# A nanobody interface on an HPr-rel-A PqqD family chaperone

The starting design is a 125-residue nanobody that lays its CDR3 along a strand of its target, an HPr-rel-A system PqqD family peptide chaperone from Alphaproteobacteria. All structures and outcomes here are model predictions, and none comes from an experiment.

Target sequence: MTQKIRRNDDVFTAPVDGTILLLNAETGSYHGLSPVASRIWELLADPTDETALVSQLLAEFAVTPEQCAREVTDFLAALRARGLIDET

Starting design: QVQLVESGGGSVQAGGSLRLSCAASGSTSSIRYVGWFRQAPGKEREGVAALSTRSGSTYYANSVKGRFTVSLDNAKNTVYLQMNSLKPEDTALYYCAALEPISSTEFITDFEAYWGQGTQVTVSA

Co-folded model of the target and the binder:
């Protein structure tokens, strides 16, 4: 409940061509983020939670609250599965 | 399969310039990004520069911005790193990497990376 989410400090980022390239030196994995996902990644630079992410994205994008919440949840799960976020 | 061979390393005095080359061979048509990385003795490998093969867009680490330029010659399948105003702290083994997409979701594309063997750059004070 009180746990915060932040992007992993050990992941090198390179914004190229509207995409963020992520290099996880620990796992040797390389990933590219879509433009929308890249915005969420930027917001994860500081500790935050799912509610704050959804609120910010609703202010920036024309989406329903239900759609936004689902996409944030799915994207965070994808980042977690790849070791790209820390939870505290 | 993609093979990468770096060249152009060497010794130079501070303030000097070098141009590194990364020649790619094999099945290169699906390479989406190329990057330059470096590793100094006793340090972790760090990203230096990246280039999109589709748009030509580039990125530079803050430590090299304004001094290094990455470029691509499609006809030769070769990526260059022009390094100007070199400093002793630029001394490292320099690697190129080529990134090939292996899977995508609507949010994340995963890449396989192909690496060269590296080329040494030594900058004397």
């Amino acid at each position: 409940m009180t746990q915060k989410i932040r992007r992993n400090d050990d992941v090198f980022t390179a914004p190229v061509d509207g995409t963020i390239l992520l290099l996880n030196a620990e796992t040797g994995s390389y990933h590219g983020l879509s433009p929308v996902a890249s915005r969420i990644w930027e917001l994860l630079a500081d500790p935050t939670d799912e509610t704050a992410l959804v609120s910010q994205l609703l202010a920036e994008f024309a989406v329903t609250p239900e759609q936004c919440a689902r996409e944030v949840t799915d994207f965070l799960a994808a980042l977690r599965a790849r070791g790209l976020i820390d939870e505290t | 399969q993609v093979q990468l061979v770096e060249s152009g390393g060497g010794s130079v005095q501070a303030g000097g310039s070098l141009r590194l080359s990364c020649a790619a061979s094999g099945s290169t048509s699906s390479i989406r990004y190329v990057g330059w990385f470096r590793q100094a003795p006793g340090k972790e490998r760090e990203g230096v520069a990246a280039l999109s093969t589709r748009s030509g867009s580039t990125y530079y680490a803050n430590s090299v911005k304004g001094r290094f330029t990455v470029s691509l010659d499609n006809a030769k399948n070769t990526v260059y790193l022009q390094m100007n105003s070199l400093k002793p702290e630029d001394t490292a083994l320099y690697y190129c990497a080529a990134l090939e997409p292996i899977s995508s979701t609507e949010f994340i594309t995963d890449f396989e990376a192909y690496w060269g063997q590296g080329t040494q750059v030594t900058v004397s004070a």

Numbering is sequential along each chain, with no antibody scheme. Target residues are labelled as such; all others are the binder's.

In CDR3, Phe107, Thr109 and Phe111 pair their backbones with target Ser34, Gly32 and Tyr30, while Phe107 and Ile108 reach the target's helices. Tyr33 of CDR1 rests against target Val16 and Leu21, and CDR2 serines surround target Asp17. Each step mutates the parent sequence, the best design so far, and is compared with it. Mutations are discarded unless described as kept.

## The target's strands and Asp17 loop

Step 1 combines p.Tyr33Pro and p.Phe111Leu, and computed binding goes down. Both original rings touch target Leu21, and the variant cannot be placed reliably. Loss of aromatic cover is a plausible cause, though either mutation could be responsible.

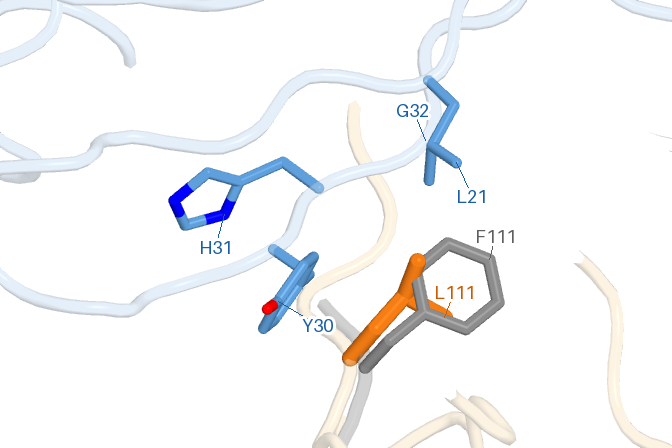
Binder p.Phe111Leu beside target Leu21, Tyr30 and His31, with the old side chain gray, the new one orange and target residues blue. Dashes in these pictures mark polar contacts in a single prediction; the description keeps to bonds found in a majority of the models.

With p.Leu99Ser and p.Asp110Tyr, step 2 is expected to give a weaker binder. Leu99 lies against target Tyr30, while Asp110 hydrogen-bonds to target His31 and forms a salt bridge with target Arg82. The new pose is uncertain, but serine offers less nonpolar surface and tyrosine lacks the charge.

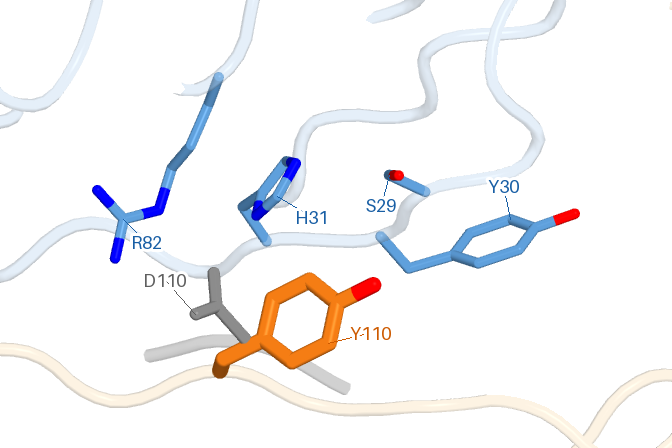
Binder p.Asp110Tyr, overlaid on the parent's pose, near target His31 and Arg82.

Step 3 introduces p.Ser52Arg and p.Thr109Lys; predicted binding is reduced. Ser52 hydrogen-bonds to target Asp17, and Thr109 pairs with target Gly32. No dependable pose emerges, so a poor fit for the long, charged replacements is only an inference.

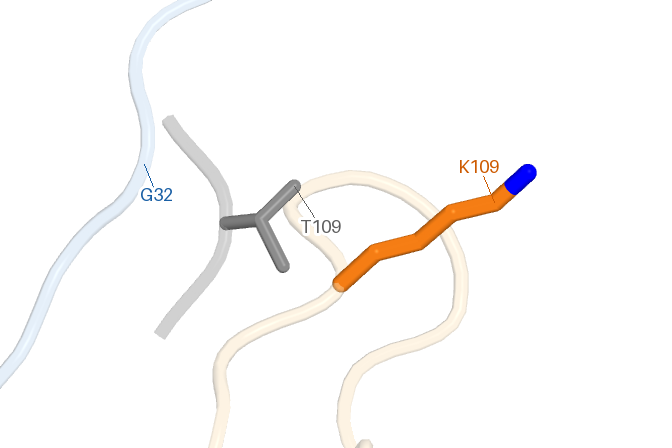
Binder p.Thr109Lys, overlaid on the parent's pose, beside target Gly32.

In step 4, p.Ser55Asn and p.Ser57Arg lower computed binding. Ser55 hydrogen-bonds to target Asp17 and Ser57 touches it, whereas the replacements' contacts are unresolved. Arginine complements aspartate in charge, but this spot may favor small side chains.

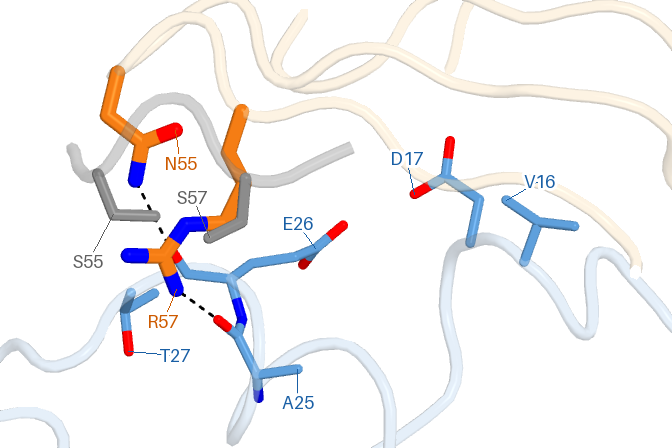
Binder p.Ser55Asn and p.Ser57Arg with target Val16, Asp17 and Glu26.

Step 5 makes p.Tyr33Trp alone, and predicted binding is reduced. Tyrosine's fit against target Val16 and Leu21 gives way to an uncertain pose, suggesting that aromatic character is not enough and ring size or the hydroxyl matters.

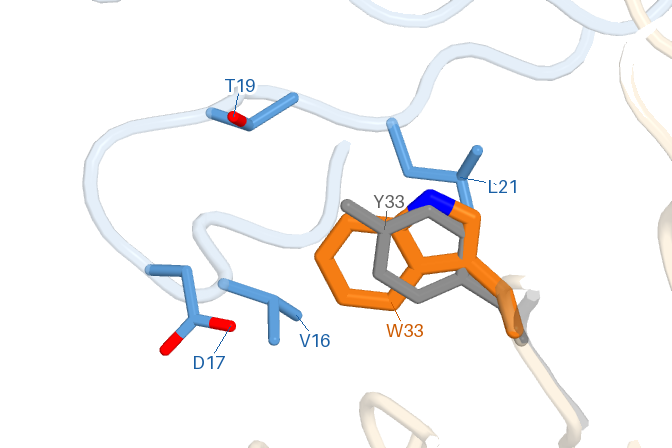
Binder p.Tyr33Trp near target Val16, Thr19 and Leu21.

## The target's helices and neighboring strands

Step 6 pairs p.Arg32Leu with p.Phe107Met, and predicted binding is improved. Both are kept in the parent sequence. Arg32 only grazes target Thr19, and Leu32 makes no lasting contact. Met107 retains the backbone bond to target Ser34 and contact with target Ala37 and Phe75, while trading target Glu71 and Asp74 for target Val36. A flexible nonpolar chain may suit this hydrophobic patch, although neither mutation is tested alone.

Elsewhere, Tyr33 and Trp115 gain hydrogen bonds to target Thr19 and Tyr30, respectively. Glu106 loses its backbone hydrogen bond to target Ser34, and Ile108 loses contact with target Ala78.

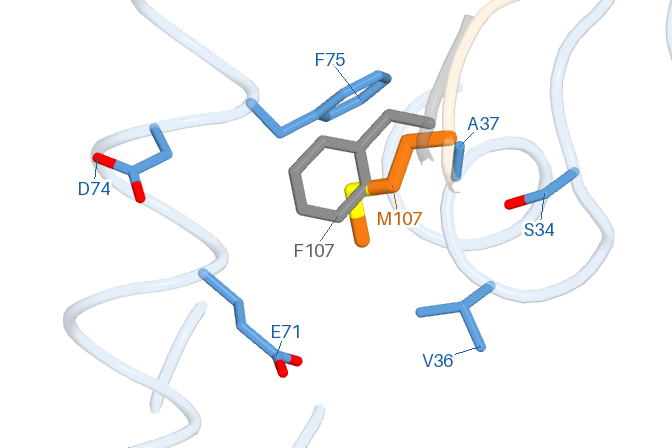
Binder p.Phe107Met among target Val36, Ala37, Glu71 and Phe75.

Step 7 brings p.Ser57Arg and p.Ile108Val, and computed binding drops sharply. Ser57 adjoins target Asp17, and Ile108 nestles against target His31, Leu33 and Arg82. Valine may underfill that site or arginine may crowd the loop; there is no trustworthy pose to distinguish them.

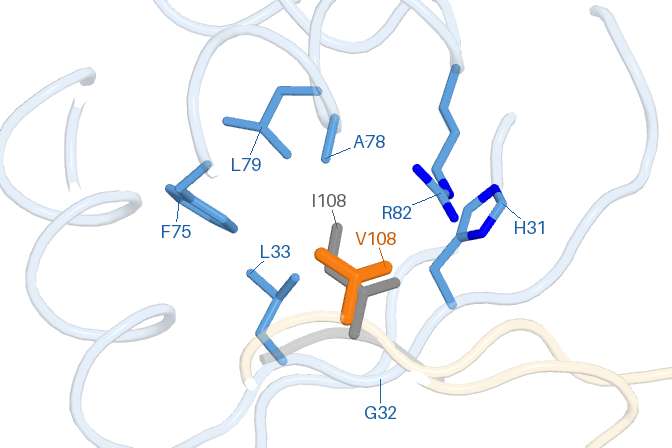
Binder p.Ile108Val with target His31, Leu33, Phe75 and Arg82.

The step 8 variant, p.Tyr33Gln with p.Ser52Thr, is expected to be a much weaker binder. Its placement is unclear. In the parent, Ser52 only brushes target Val16 and Asp17, whereas Tyr33 provides both packing and a hydrogen bond, so the missing ring is a reasonable but unproven suspect.

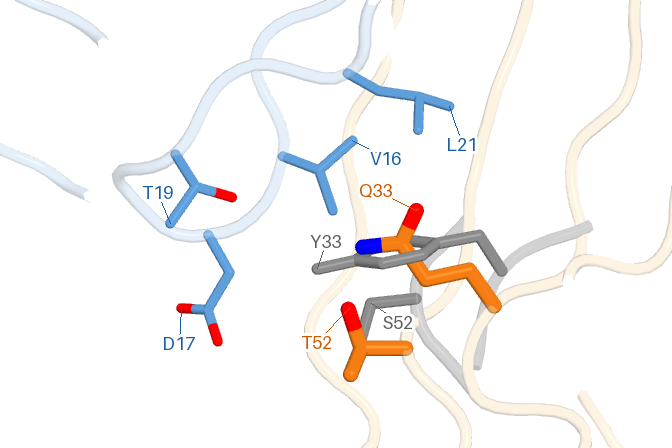
Binder p.Tyr33Gln and p.Ser52Thr near target Val16, Asp17 and Thr19.

Step 9 joins p.Tyr33Trp and p.Asp110Tyr, greatly reducing predicted binding. The variant has no settled pose. It gives up both the tyrosine bonded to target Thr19 and the charge paired with target Arg82, and either loss may contribute.

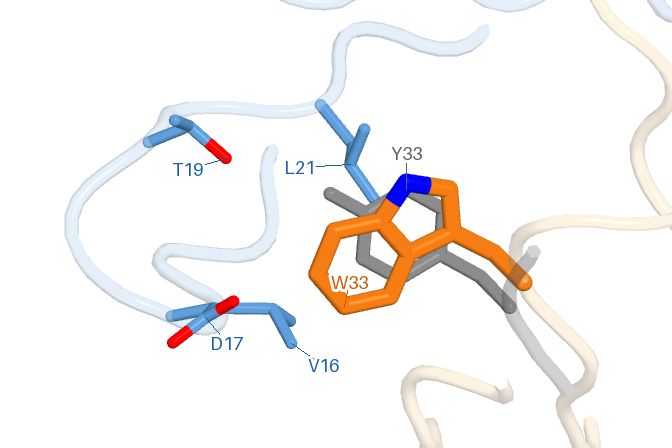
Binder p.Tyr33Trp beside target Val16, Asp17, Thr19 and Leu21.

After p.Met107Tyr and p.Ala113Thr in step 10, computed binding goes down. Met107 sits against the target's helices and Ala113 against target Tyr30. Both replacements are bulkier and more polar, which may suit those surfaces less well, but their contacts cannot be assigned.

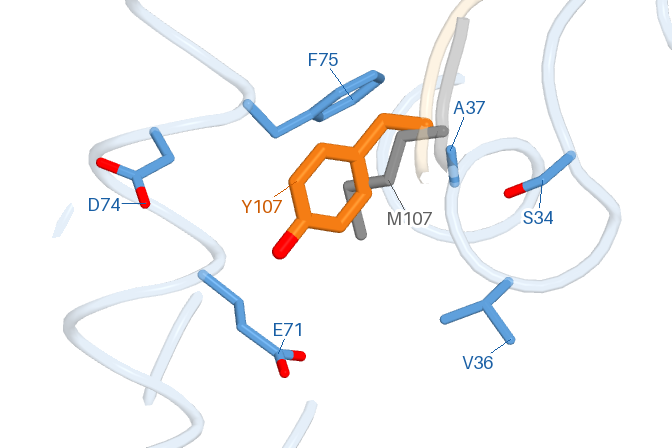
Binder p.Met107Tyr near target Val36, Ala37 and Phe75.

Step 11 tries p.Ser55Ala and p.Ala113Leu, for an expected weaker binder. Ala55 touches target Asp17 but lacks serine's hydrogen bond. Leu113 still meets target Tyr30, which loses its contact with Leu99 and its hydrogen bond with Trp115. These losses apparently outweigh a new contact between Met107 and target Glu71.

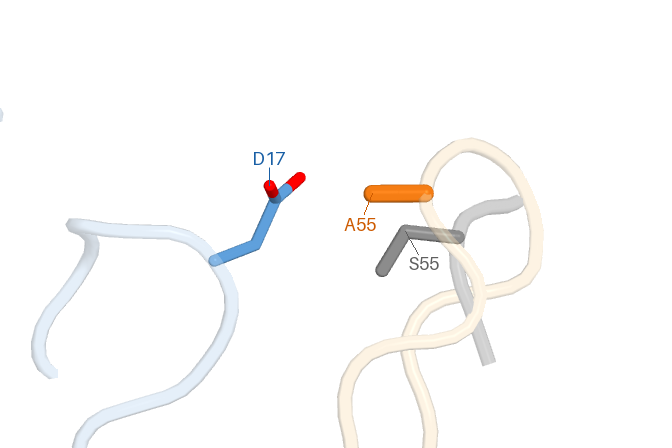
Binder p.Ser55Ala beside target Asp17.

With p.Tyr33Lys and p.Ser52Gly in step 12, computed binding falls steeply. The complex is not reliably modelled. Lysine probably cannot reproduce the ring's fit on target Val16 and Leu21, and glycine may loosen CDR2 beside target Asp17.

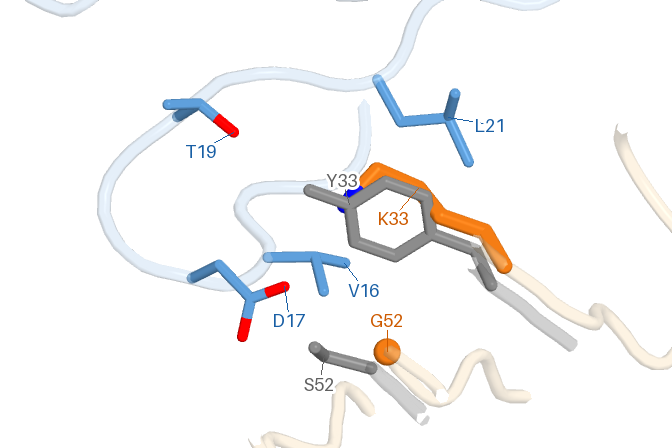
Binder p.Tyr33Lys and p.Ser52Gly with target Val16, Asp17 and Leu21.

## CDR3 along the target's strand edge

Step 13 makes p.Thr105Asp and p.Glu106Gly, and computed binding goes up. Both are kept. Thr105 has no stable contact, Asp105 just grazes target Ala78, and position 106 skims target Ser34 before and after. These contacts explain little. Ile108 regains target Ala78, however, so the pair may help the loop settle.

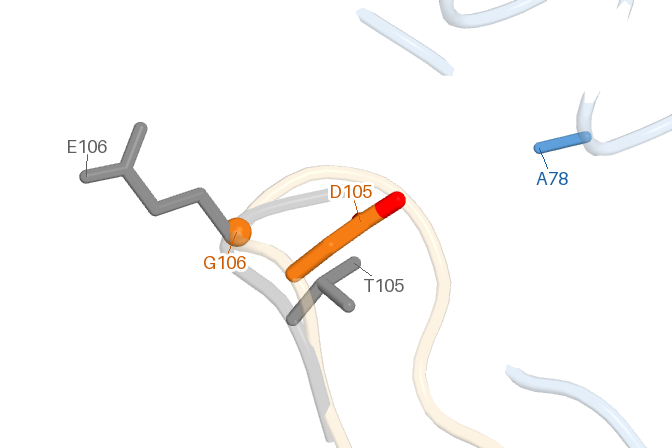
Binder p.Thr105Asp and p.Glu106Gly with target Ala78.

Step 14 tests p.Asp110Leu, and predicted binding is reduced. Leucine touches target His31, Phe75, Ala78 and Arg82 but forfeits aspartate's hydrogen bond and salt bridge. The pose shifts, and Met107 leaves target Ala37 and Phe75. Nonpolar contact seems a poor substitute for polar bonds that may hold the loop in position.

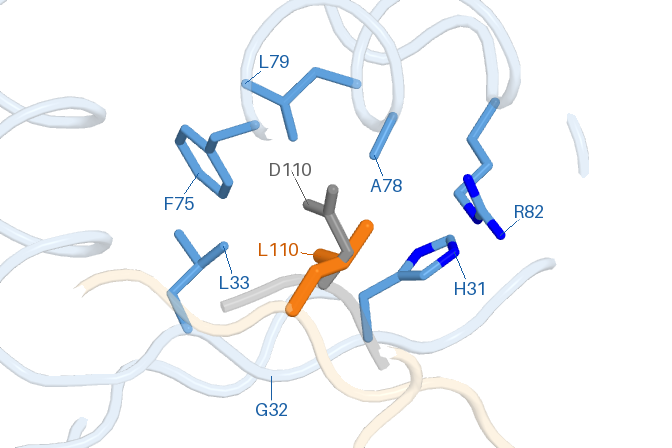
Binder p.Asp110Leu near target His31, Phe75 and Arg82, with the parent overlaid on the new pose.

In step 15, p.Thr109Val is expected to make a far weaker binder. The backbone bond to target Gly32 survives, so the contacts do not explain the result. Valine replaces a hydroxyl with a methyl, and that hydroxyl may support the loop's shape or solvation.

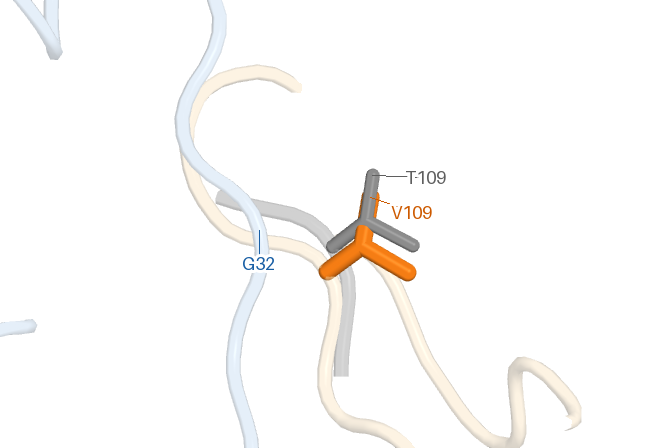
Binder p.Thr109Val beside target Gly32.

Step 16 combines p.Tyr33Leu and p.Ile108Val; predicted binding is greatly reduced. Ile108 now contacts target Leu33, Phe75, Ala78, Leu79 and Arg82, while Tyr33 still bonds to target Thr19. The variant's pose is uncertain, but smaller hydrophobic residues appear insufficient at one or both sites.

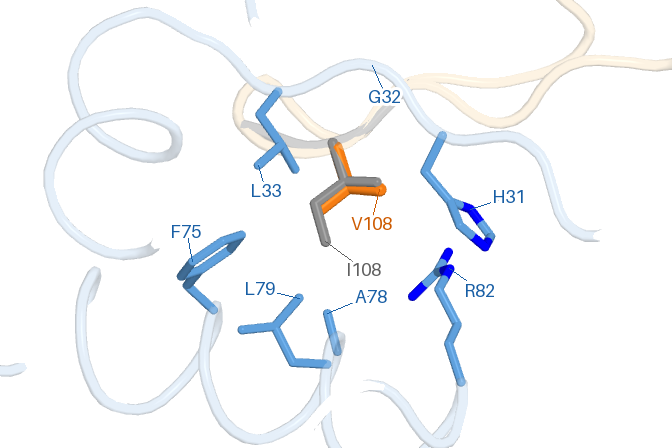
Binder p.Ile108Val among target Leu33, Phe75, Ala78 and Leu79.

## CDR2 and the target's Phe12 strand

With p.Tyr59Trp and p.Met107Leu in step 17, computed binding goes down sharply. Trp59 retains tyrosine's contacts with target Phe12, Ala14 and Pro15. Leu107 preserves the backbone bond but loses target Val36. Leucine's branching or tryptophan's bulk may matter, though the contacts hardly account for so large a drop.

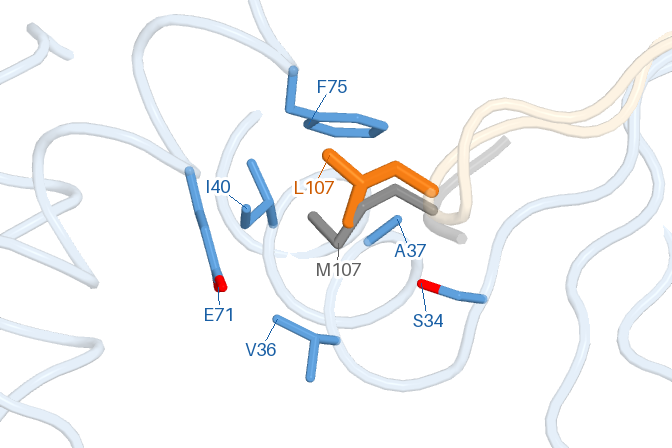
Binder p.Met107Leu near target Val36, Ala37 and Phe75.

Step 18 makes p.Tyr59His alone, and predicted binding is greatly improved, so the mutation is kept. Histidine retains target Phe12, Ala14 and Pro15 and adds a hydrogen bond to the backbone of target Thr13. Its smaller ring plausibly puts a polar nitrogen where the strand can use it. Phe37 also gains contact with target Ala25, and Leu99 with target Leu23.

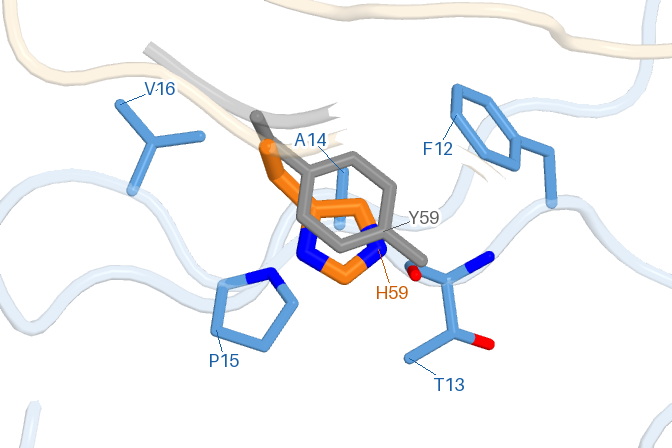
Binder p.Tyr59His beside target Phe12, Thr13, Ala14 and Pro15.

## The whole interface

The best design carries p.Arg32Leu, p.Tyr59His, p.Thr105Asp, p.Glu106Gly and p.Phe107Met. Its interface is confidently modelled, and it is expected to be a much stronger binder than the starting design.

Final sequence: QVQLVESGGGSVQAGGSLRLSCAASGSTSSILYVGWFRQAPGKEREGVAALSTRSGSTHYANSVKGRFTVSLDNAKNTVYLQMNSLKPEDTALYYCAALEPISSDGMITDFEAYWGQGTQVTVSA

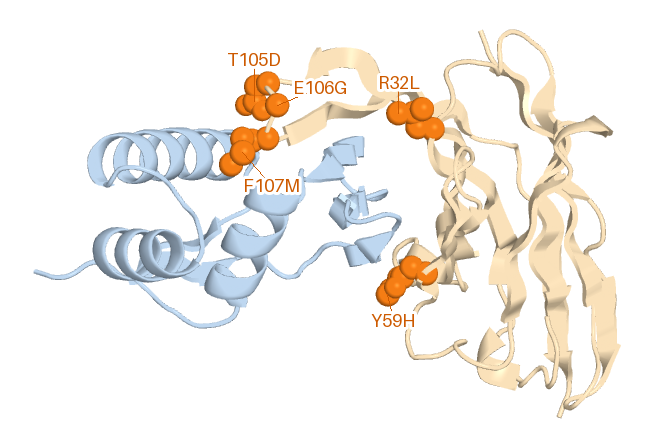
The final complex, with the target pale blue, the binder pale orange and side chains that differ from the start as orange spheres.

Against this target, the predictions favor a CDR3 whose backbone pairs with target Tyr30, Gly32 and Ser34. Along it, they favor flexible, nonpolar Met107 and full-sized Ile108 against the helices, hydroxyl-bearing Thr109, acidic Asp110 facing target His31 and Arg82, and aromatic Phe111. Asp105 and Gly106 help as a pair. On the other loops, they favor Tyr33 over target Val16 and Leu21, small serines around target Asp17, and His59 bonding to the target backbone.

The clearest things to avoid, each predicted to weaken binding on its own, are tryptophan at binder position 33, valine at 109 and leucine at 110. Arginine near target Asp17, a shorter side chain at binder position 108 and added bulk at 113 are also disfavored, although that evidence comes only from paired mutations.